The target was a YgjP-like metallopeptidase domain-containing protein from Methanobrevibacter, possibly just one domain of the full protein. Its binding site combined a loop, aromatic side chains on neighbouring strands, and a charged stretch of helix.

Target sequence: MVIKEKIEIEGIPVEVHRKRMKNVYLRVLPDATLRVSAPERVSNDYIIEYVTSNLDWVKQTQERILKNPPKPKIMYKNGEVHKIWGEEYKIQLITNDTIKHAFYDADESIVYLPVRRRSTVNEREKALFELYRSEMKRNIDCFLNKCVPIVGEQPKEIKFRNMKNWGNCRRNKTITLNIKLASKPPICTEYVLIHELCHILEFNHSPRFKALMDGFCPNWREIKKLLNESDD

The starting design was an 83-residue helical minibinder: MTEEEYQEAKTLSELLIIAKNDTEAEMGKANIKIQKAKKAGDEEAYIFYKTIFLILKALAAILKALAKFVRRLIKKYEREKAQ

The two are predicted to dock like this:
């Protein structure tokens, strides 16, 4: 059983949650709300004194959160903005028995997701990510024609997955590319492909690897920053 | 079928699937324009985009059939190689 109470300390609203526990915990939530979790028998005077003794930390933490508010939750719904090859598109959900795959219109800046009525977030995400996979497959030969001559190595196989890393190279020369690269400017895919091809020559991220990358892709450090900063 | 022909068949199968998917994307674009033409009462645009849609639908069906045929040839070779 959790007993909930709201109090104010030095002009700061505080949510007090009393429950079965051993210690008093002070937490600033992502919405900047101050919450105190405490044992049922701890007095309000103790809680007030505990918060007051940590007030500078509380104010500093709240200020930090308000300067850098958490990003909105991605719902893949009508009007939500997502990128394809670095350009912005607004999602438009459609229901159509004939059209089974997502597509986009560059002139209208709209990406159309075919989904059932009352689709879930996961179903909408899957529709967009299948478009990303299709875009990667459609364009991979163009990227290989540019990148393979630069590095001088040919992959055995190219795979496309939704994964944590942007790319992967196995010892057997199988390269896997993240399908979310289709959301980034094309130069990001060029960099990642060159990077993974370079692993055929030097498997570890050694000084030799970095020297090879400097020759193959002179601006690779800037592109790496772009790739990590454009995470929308 | 030779090993070279097998490798070419694998490449062709992948290209046919890509072409089918691209055709289906163009069908989606045509469908959106059909709906816009209906809302605007633009019968000339409706007939034009409906015609394009039907042509693309027929093309996608052909590409699907060709992809299935090539896949059967690939599967046959792979079974024979495994023996």
């Amino acid at each position: 059983m959790v007993i909930k109470e709201k109090i104010e300390i030095e002009g700061i609203p505080v949510e007090v949650h009393r429950k079965r526990m051993k210690n008093v915990y002070l937490r600033v939530l992502p919405d900047a709300t101050l919450r105190v979790s405490a044992p049922e028998r701890v007095s309000n005077d103790y809680i007030i004194e505990y918060v007051t003794s940590n007030l500078d930390w509380v104010k500093q933490t709240q200020e930090r959160i308000l300067k850098n508010p958490p990003k909105p939750k991605i719902m893949y719904k009508n009007g939500e903005v997502h990128k394809i090859w670095g350009e912005e598109y607004k999602i438009q959900l459609i229901t159509n028995d004939t059209i089974k795959h997502a597509f986009y219109d560059a002139d209208e800046s709209i990406v159309y997701l075919p989904v059932r009525r009352r689709s879930t977030v996961n179903e909408r995400e899957k529709a967009l990510f299948e478009l990303y996979r299709s875009e990667m497959k459609r364009n991979i030969d163009c990227f290989l024609n540019k990148c393979v001559p630069i590095v001088g190595e040919q992959p055995k196989e190219i795979k496309f997955r939704n994964m944590k890393n942007w790319g992967n190279c196995r010892r057997n020369k199988t390269i896997t590319l993240n399908i979310k690269l289709a959301s980034k400017p094309p130069i990001c895919t060029e960099y990642v492909l060159i990077h993974e091809l370079c692993h055929i020559l030097e498997f570890n991220h050694s000084p030799r690897f970095k020297a090879l990358m400097d020759g193959f892709c002179p601006n690779w450090r800037e592109i790496k920053k772009l790739l990590n900063e454009s995470d929308d | 079928m030779t090993e070279e022909e097998y490798q070419e068949a694998k490449t062709l199968s992948e290209l046919l699937i890509i072409a089918k998917n691209d055709t289906e994307a163009e069908m989606g674009k045509a469908n959106i324009k059909i709906q816009k033409a209906k809302k605007a009462g633009d019968e000339e645009a409706y007939i034009f985009y409906k015609t394009i849609f039907l042509i693309l639908k027929a093309l996608a069906a052909i590409l699907k059939a060709l992809a299935k045929f090539v896949r059967r040839l690939i599967k046959k070779y792979e079974r024979e190689k495994a023996q």

All structures and binding changes here were predicted by computation, and none was measured.

On the target, the loop included N96 and T98 through A102, the strands carried F103 and Y112, and the helix presented S134, K137 and R138. The binder met this surface mainly with its first helix. Each design below was built from the best one so far, which I call the reference, and compared with it. Mutations always refer to the binder.

Design 1 was E24W/N31Y, both in the first helix. E24 had grazed target H101, and N31 had hydrogen-bonded to target N96. With E24W/N31Y, interaction with the target was predicted to be favoured, and this became the reference. W24 lay against H101, while Y31 kept the hydrogen bond and rested on target N96 and I99. The rings probably covered more of the loop, although neither could be credited alone.

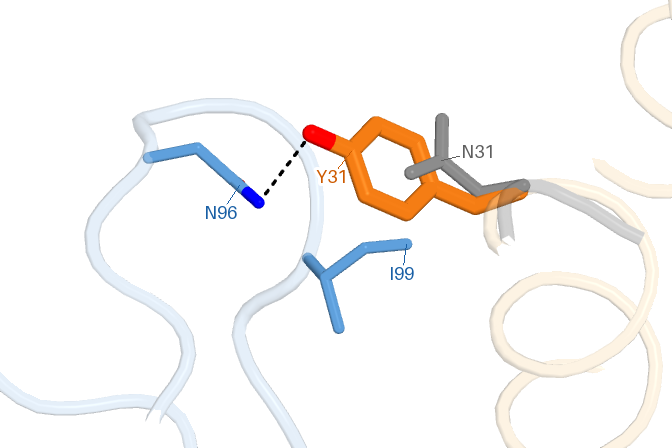
N31Y beside target N96 and I99, with the old side chain in gray, the new one in orange and target residues in blue. In every panel, a dashed line is a polar contact in that particular model; the text follows the consensus of the predictions, so the two can differ.

Design 2 was G28I/Y31F/I32F. G28 had sat just within reach of target I99 and F103, Y31 had engaged N96 and I99, and I32 had nestled against F103 and Y112. The variant's modelled grip was far looser than before. The binder lay differently, with F32 on target C142 and N145 and no lasting contacts from I28 or F31. Added bulk and the missing tyrosine hydroxyl were both plausible causes.

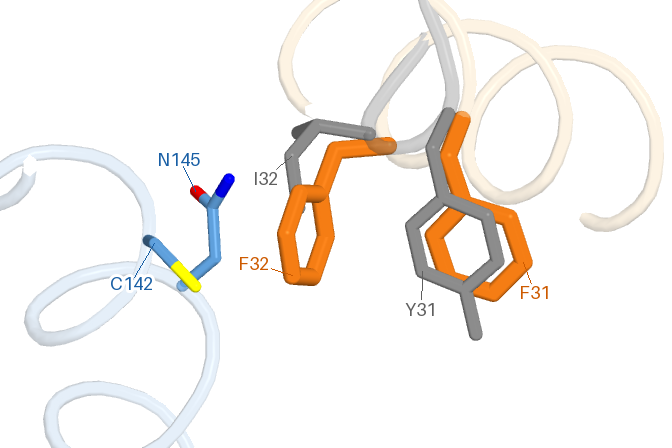
I32F and Y31F with target C142 and N145, the reference overlaid on the variant's pose.

Design 3, D22K/Y31D, changed the salt-bridge partner of target R138 and the tyrosine on target N96 and I99. According to the prediction, it probably impaired binding severely. No reliable placement emerged, so there were no new contacts to read. I would suspect repulsion between K22 and the arginine, along with the loss of a ring against nonpolar I99.

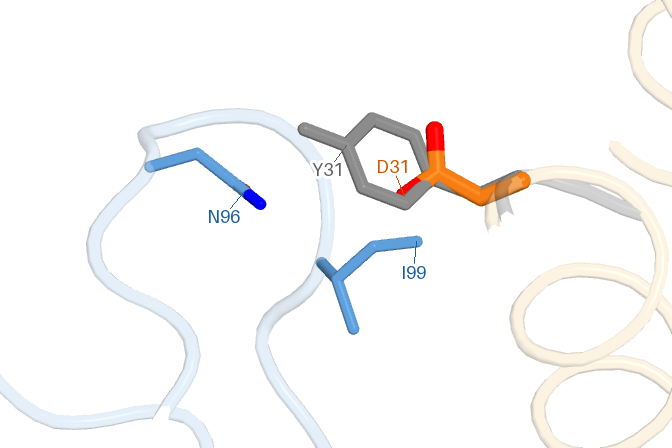
Y31D overlaid on the reference pose, near target N96 and I99.

Design 4 was W24S/I32V, where W24 had leaned on target H101 and I32 on F103 and Y112. With both mutations present, the binder's predicted hold stayed about the same, and the reference was kept. V32 reached the same two rings, while S24 still touched H101 and hydrogen-bonded to the backbone of target K100 and H101. Among other changes, binder E14 gained a salt bridge to target K137 and Y31 lost its hydrogen bond, so gains and losses may have cancelled.

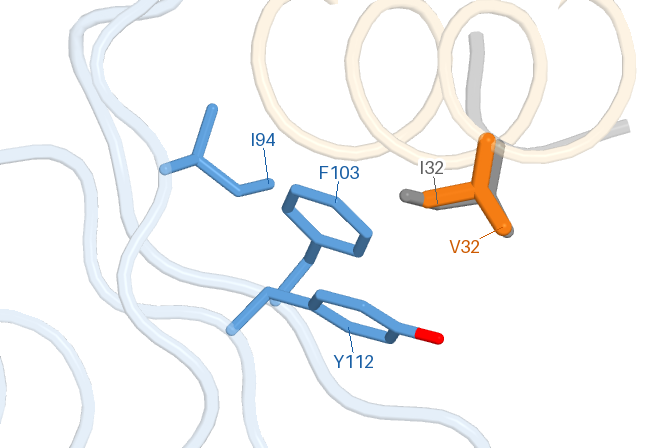
I32V among target I94, F103 and Y112.

Design 5, W24E/K29W, restored glutamate beside target H101 and replaced a lysine that had lain along target F103. Under this variant, interaction was computed to be strongly disfavoured. E24 hydrogen-bonded to H101, but W29 found no stable partner. The binder slid, gaining contacts with target D105 while losing those with R138 and the hydrogen bond to N96. Tryptophan may have fitted poorly where a flexible lysine had lain, though its effect was not isolated.

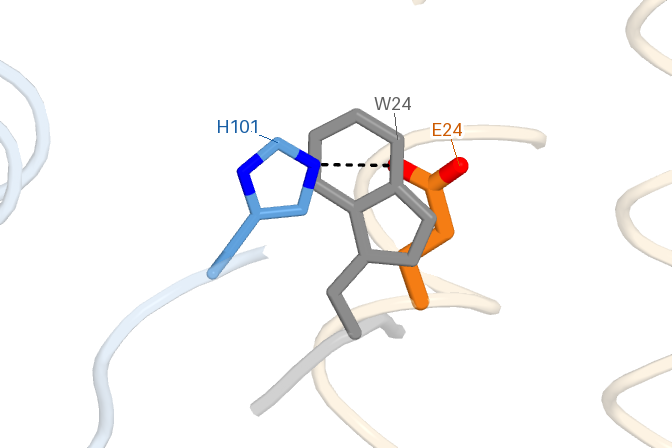
W24E next to target H101.

Design 6 was I18M/I32N. I18 had rested against target R138, and I32 against F103 and Y112. The predicted grip was much looser than the reference's, and the binder could not be placed with confidence. Since valine had seemed acceptable at position 32, a polar amide facing two aromatic rings was the likelier problem, but M18 could have contributed.

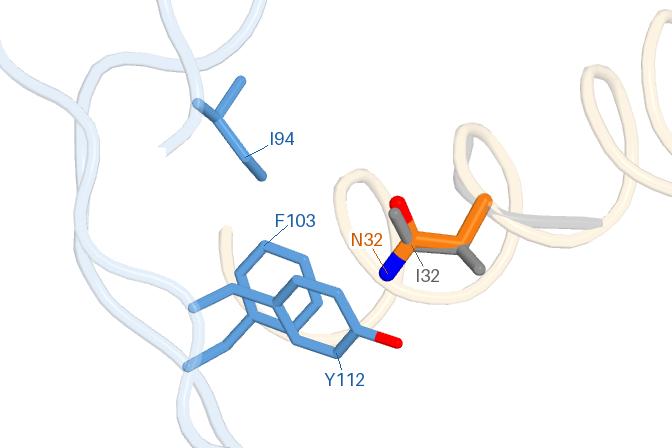
I32N overlaid on the reference pose, with target I94, F103 and Y112.

Design 7 was D22Q/G28W. D22 had paired with target R138, and G28 had lightly brushed I99 and F103. The model indicated that the pair probably impaired binding. The binder took another orientation, in which Q22 had no persistent contact and W28 only grazed target C142. Glutamine could not form the salt bridge, and tryptophan probably needed more room than the glycine site offered.

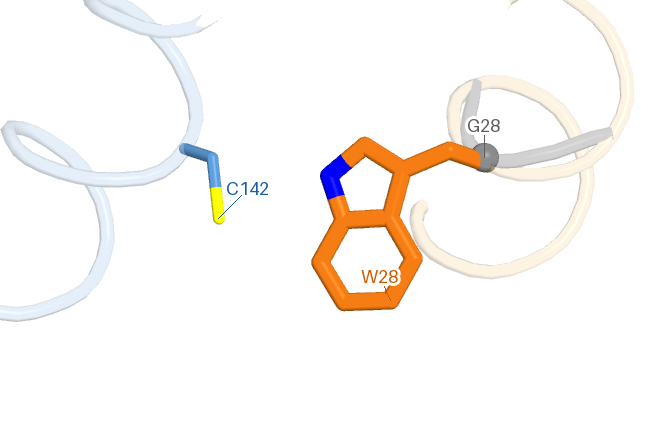
G28W with target C142, the reference overlaid on the variant's pose.

Design 8, K29M/I32S, changed two residues that had shared target F103, with I32 also covering Y112. With these in place, the hold was expected to loosen. The binder adopted a different pose, leaving M29 without a regular partner and S32 faintly touching target N145. Serine was presumably too small and polar for the aromatic patch, although methionine's part remained unknown.

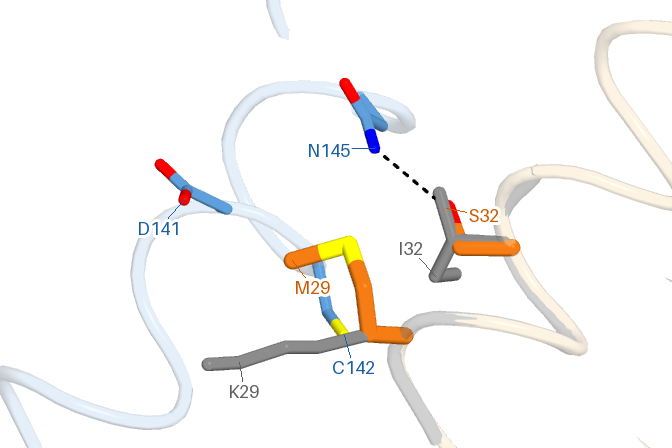
I32S and K29M with target D141, C142 and N145, the reference overlaid on the variant's pose.

Design 9 was N21F/G28D. Both old residues had made only glancing contacts, N21 with target S134 and G28 with I99 and F103. Interaction was predicted to be heavily disfavoured under this variant, and no dependable pose appeared. Aspartate may have forced a charge against nonpolar side chains, or phenylalanine may have crowded the target helix. Light contact need not mean spare room.

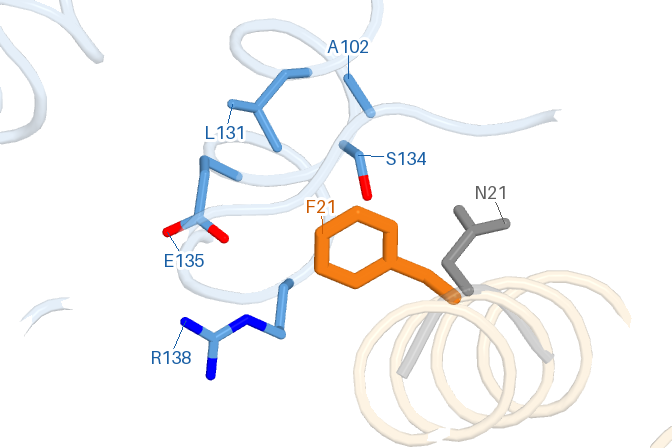
N21F overlaid on the reference pose, near target A102, S134 and R138.

Design 10 was I18F/M27A. I18 had contacted target R138, and M27 had skimmed I99. The computed grip was tighter than before, making this the new reference. F18 spread across target S134, K137 and R138. Binder N21 and W24 also gained loop contacts, while F53 left target T98. The phenyl ring probably suited the long carbon stems of lysine and arginine, though A27, still skimming I99, may have helped the helix settle.

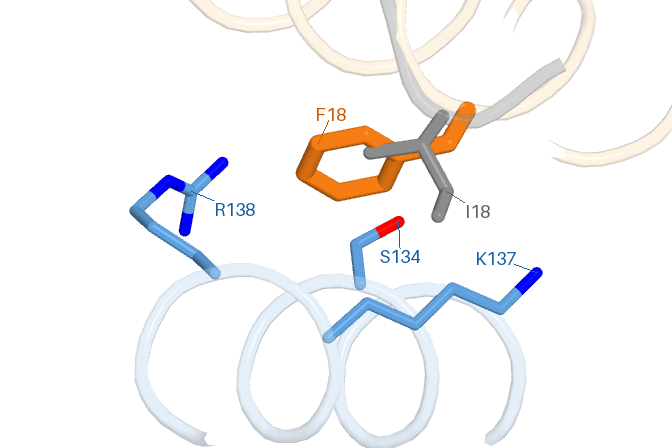
I18F with target S134, K137 and R138, the previous reference overlaid on the variant's pose.

Design 11, F18Y/A27L, altered that ring on the target helix and the alanine near target I99. By the prediction, it probably weakened binding a great deal. Y18 had no consistent contact, L27 met target T98, and the shifted binder lost both the D22 salt bridge and the Y31 hydrogen bond. Either the extra hydroxyl or the larger residue at 27 could have displaced the helix.

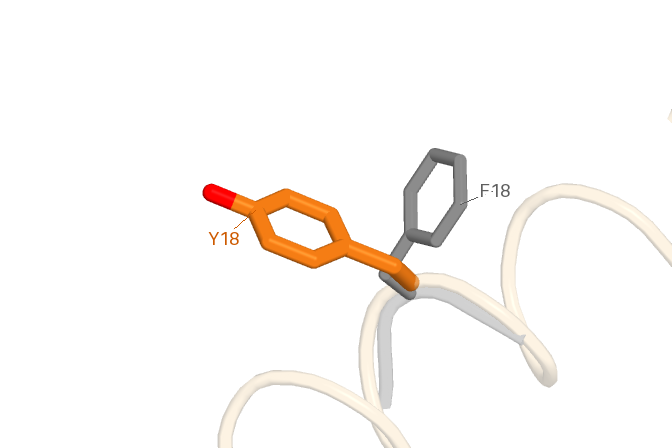
F18Y, with the reference overlaid on the variant's pose.

Design 12 was N21F/Y31L. In the reference, N21 touched target H101, and Y31 hydrogen-bonded to N96 while lying on T98 and I99. Given these two mutations, the modelled hold loosened sharply, and the binder's position was uncertain. Leucine could not supply the hydrogen bond, and F21 had now appeared in two poor designs, so both were suspects.

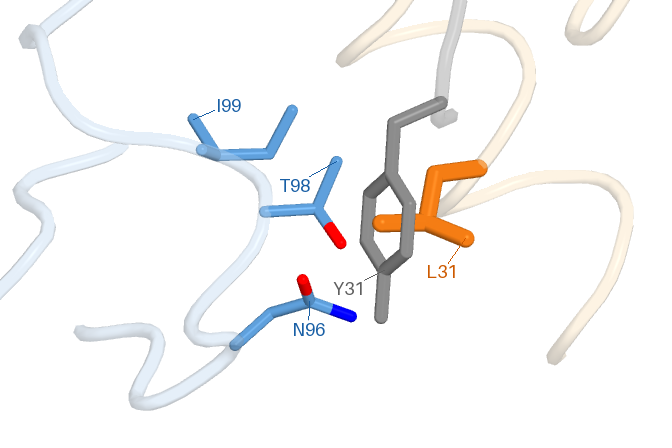
Y31L with target N96, T98 and I99.

Design 13 was L15K/K29Y. L15 had made no lasting target contact, and K29 had lightly touched target F103 and Y104. Under L15K/K29Y, the predicted interaction was strongly disfavoured. There was no trustworthy pose to explain why, but position 29 was the likelier source because it faced the target.

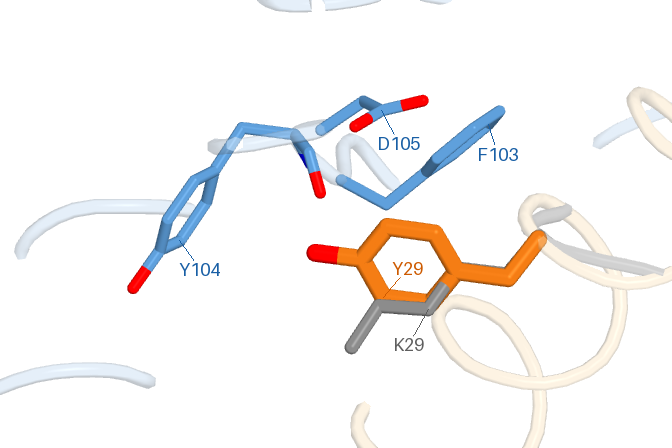
K29Y overlaid on the reference pose, beside target F103, Y104 and D105.

Design 14, R71L/K76E, changed two residues in the second helix, neither of which had steadily touched the target. Its expected grip was looser than before. L71 reached target E108, while E76 stayed out of contact. The contacts did not explain the loss, although removing positive charge might have mattered near acidic E108.

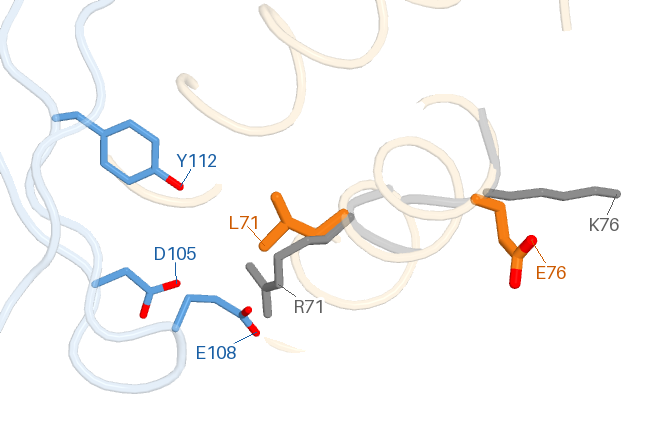
R71L and K76E with target D105, E108 and Y112, the reference overlaid on the variant's pose.

Design 15 was L15K/A25G/K57D. Only A25 had touched the target, faintly, at H101, A102 and F103. The computation suggested that the combination probably improved binding, and it became the reference. G25 kept the same light contacts, K15 made none, and D57 in the second helix just reached target K100. Binder F53 regained target T98, while W24 lost I99. Swapping a positive charge for a negative one near K100 may have helped, as may the extra clearance from glycine.

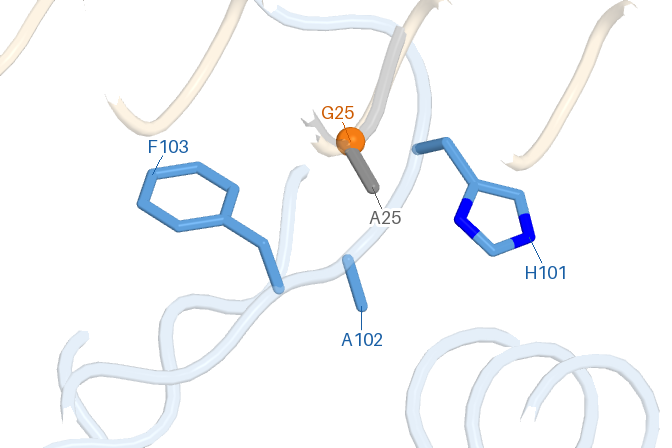
A25G facing target H101, A102 and F103.

Design 16 was K29Y/I52L. K29 had lain against target F103, while I52 in the second helix had no regular target partner. With this pair present, the predicted hold loosened greatly. Y29 touched target F103 and D105, and D57 formed a salt bridge with target K100, but Y31 lost its hydrogen bond to N96. Fitting in the new ring may have disturbed the helix at the loop.

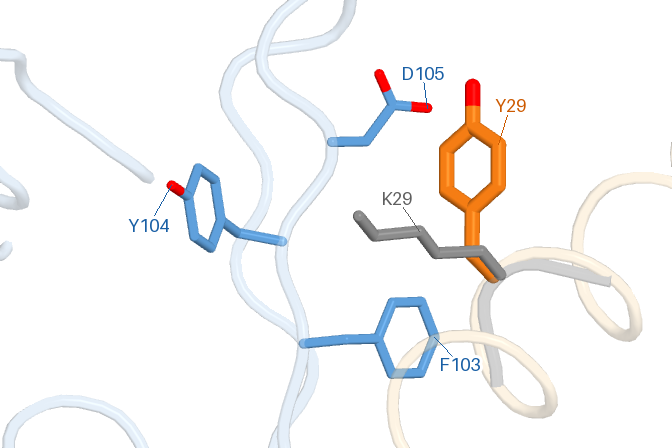
K29Y with target F103, Y104 and D105.

Design 17, K29Y/I47T/L54K, again replaced the lysine on target F103, together with two second-helix residues that lacked stable target contacts. Interaction was computed to be strongly disfavoured under this variant. Y29 met target F103, Y104 and R138 and hydrogen-bonded to E135, while T47 and K54 stayed uninvolved. Binder E26 took over the R138 salt bridge from D22. K29Y had now fared badly with three different sets of partners, which pointed to the tyrosine despite its added contacts.

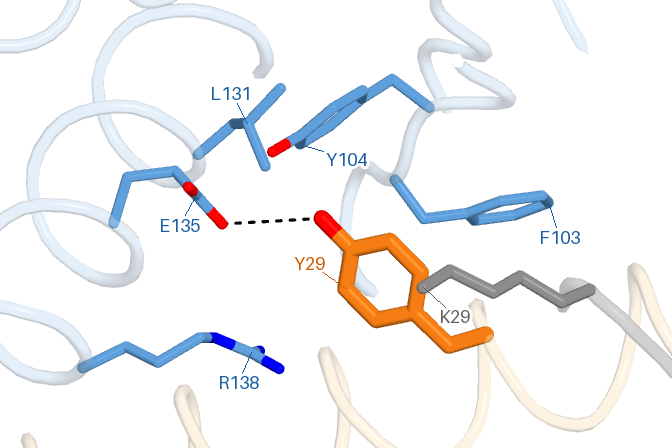
K29Y among target F103, Y104, E135 and R138.

The best overall was design 15, predicted to bind far better than the start. It carried L15K/I18F/E24W/A25G/M27A/N31Y/K57D, and its interface was modelled with confidence.

Final sequence: MTEEEYQEAKTLSEKLIFAKNDTWGEAGKAYIKIQKAKKAGDEEAYIFYKTIFLILDALAAILKALAKFVRRLIKKYEREKAQ

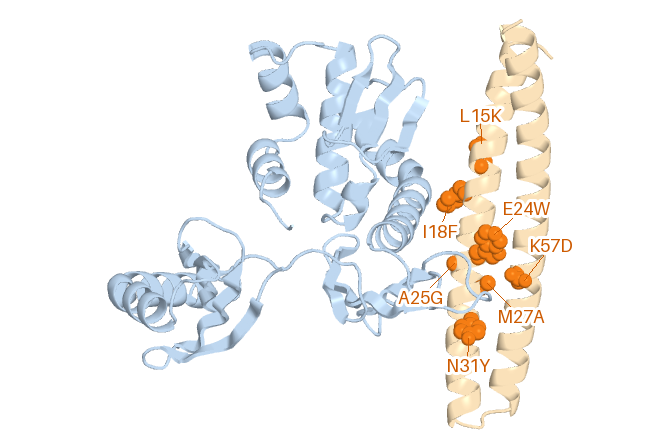
The final complex, with the target in pale blue, the binder in pale orange and the side chains that differ from the start as orange spheres.

For this target, the predictions favoured a binder helix anchored in three places. At the target helix, they favoured binder F18 across S134, K137 and R138, with acidic D22 paired to R138. At target F103 and Y112, they favoured a branched nonpolar residue at binder position 32, isoleucine or perhaps valine, with flexible K29 alongside. At the target loop, they favoured binder Y31, which combined a hydrogen bond to N96 with ring contact on T98 and I99. Binder N21, W24 and F53 supported that end, though serine also seemed workable at 24.

The best predicted design also had small residues at 25, 27 and 28, and an acid at 57 near target K100. The predictions argued against aromatics at 21 or 29, bulk or charge at 28, polar residues at 32, and giving up D22 or Y31. Because every design changed several residues together, these preferences remain inferences, with the case against tyrosine at 29 among the best supported.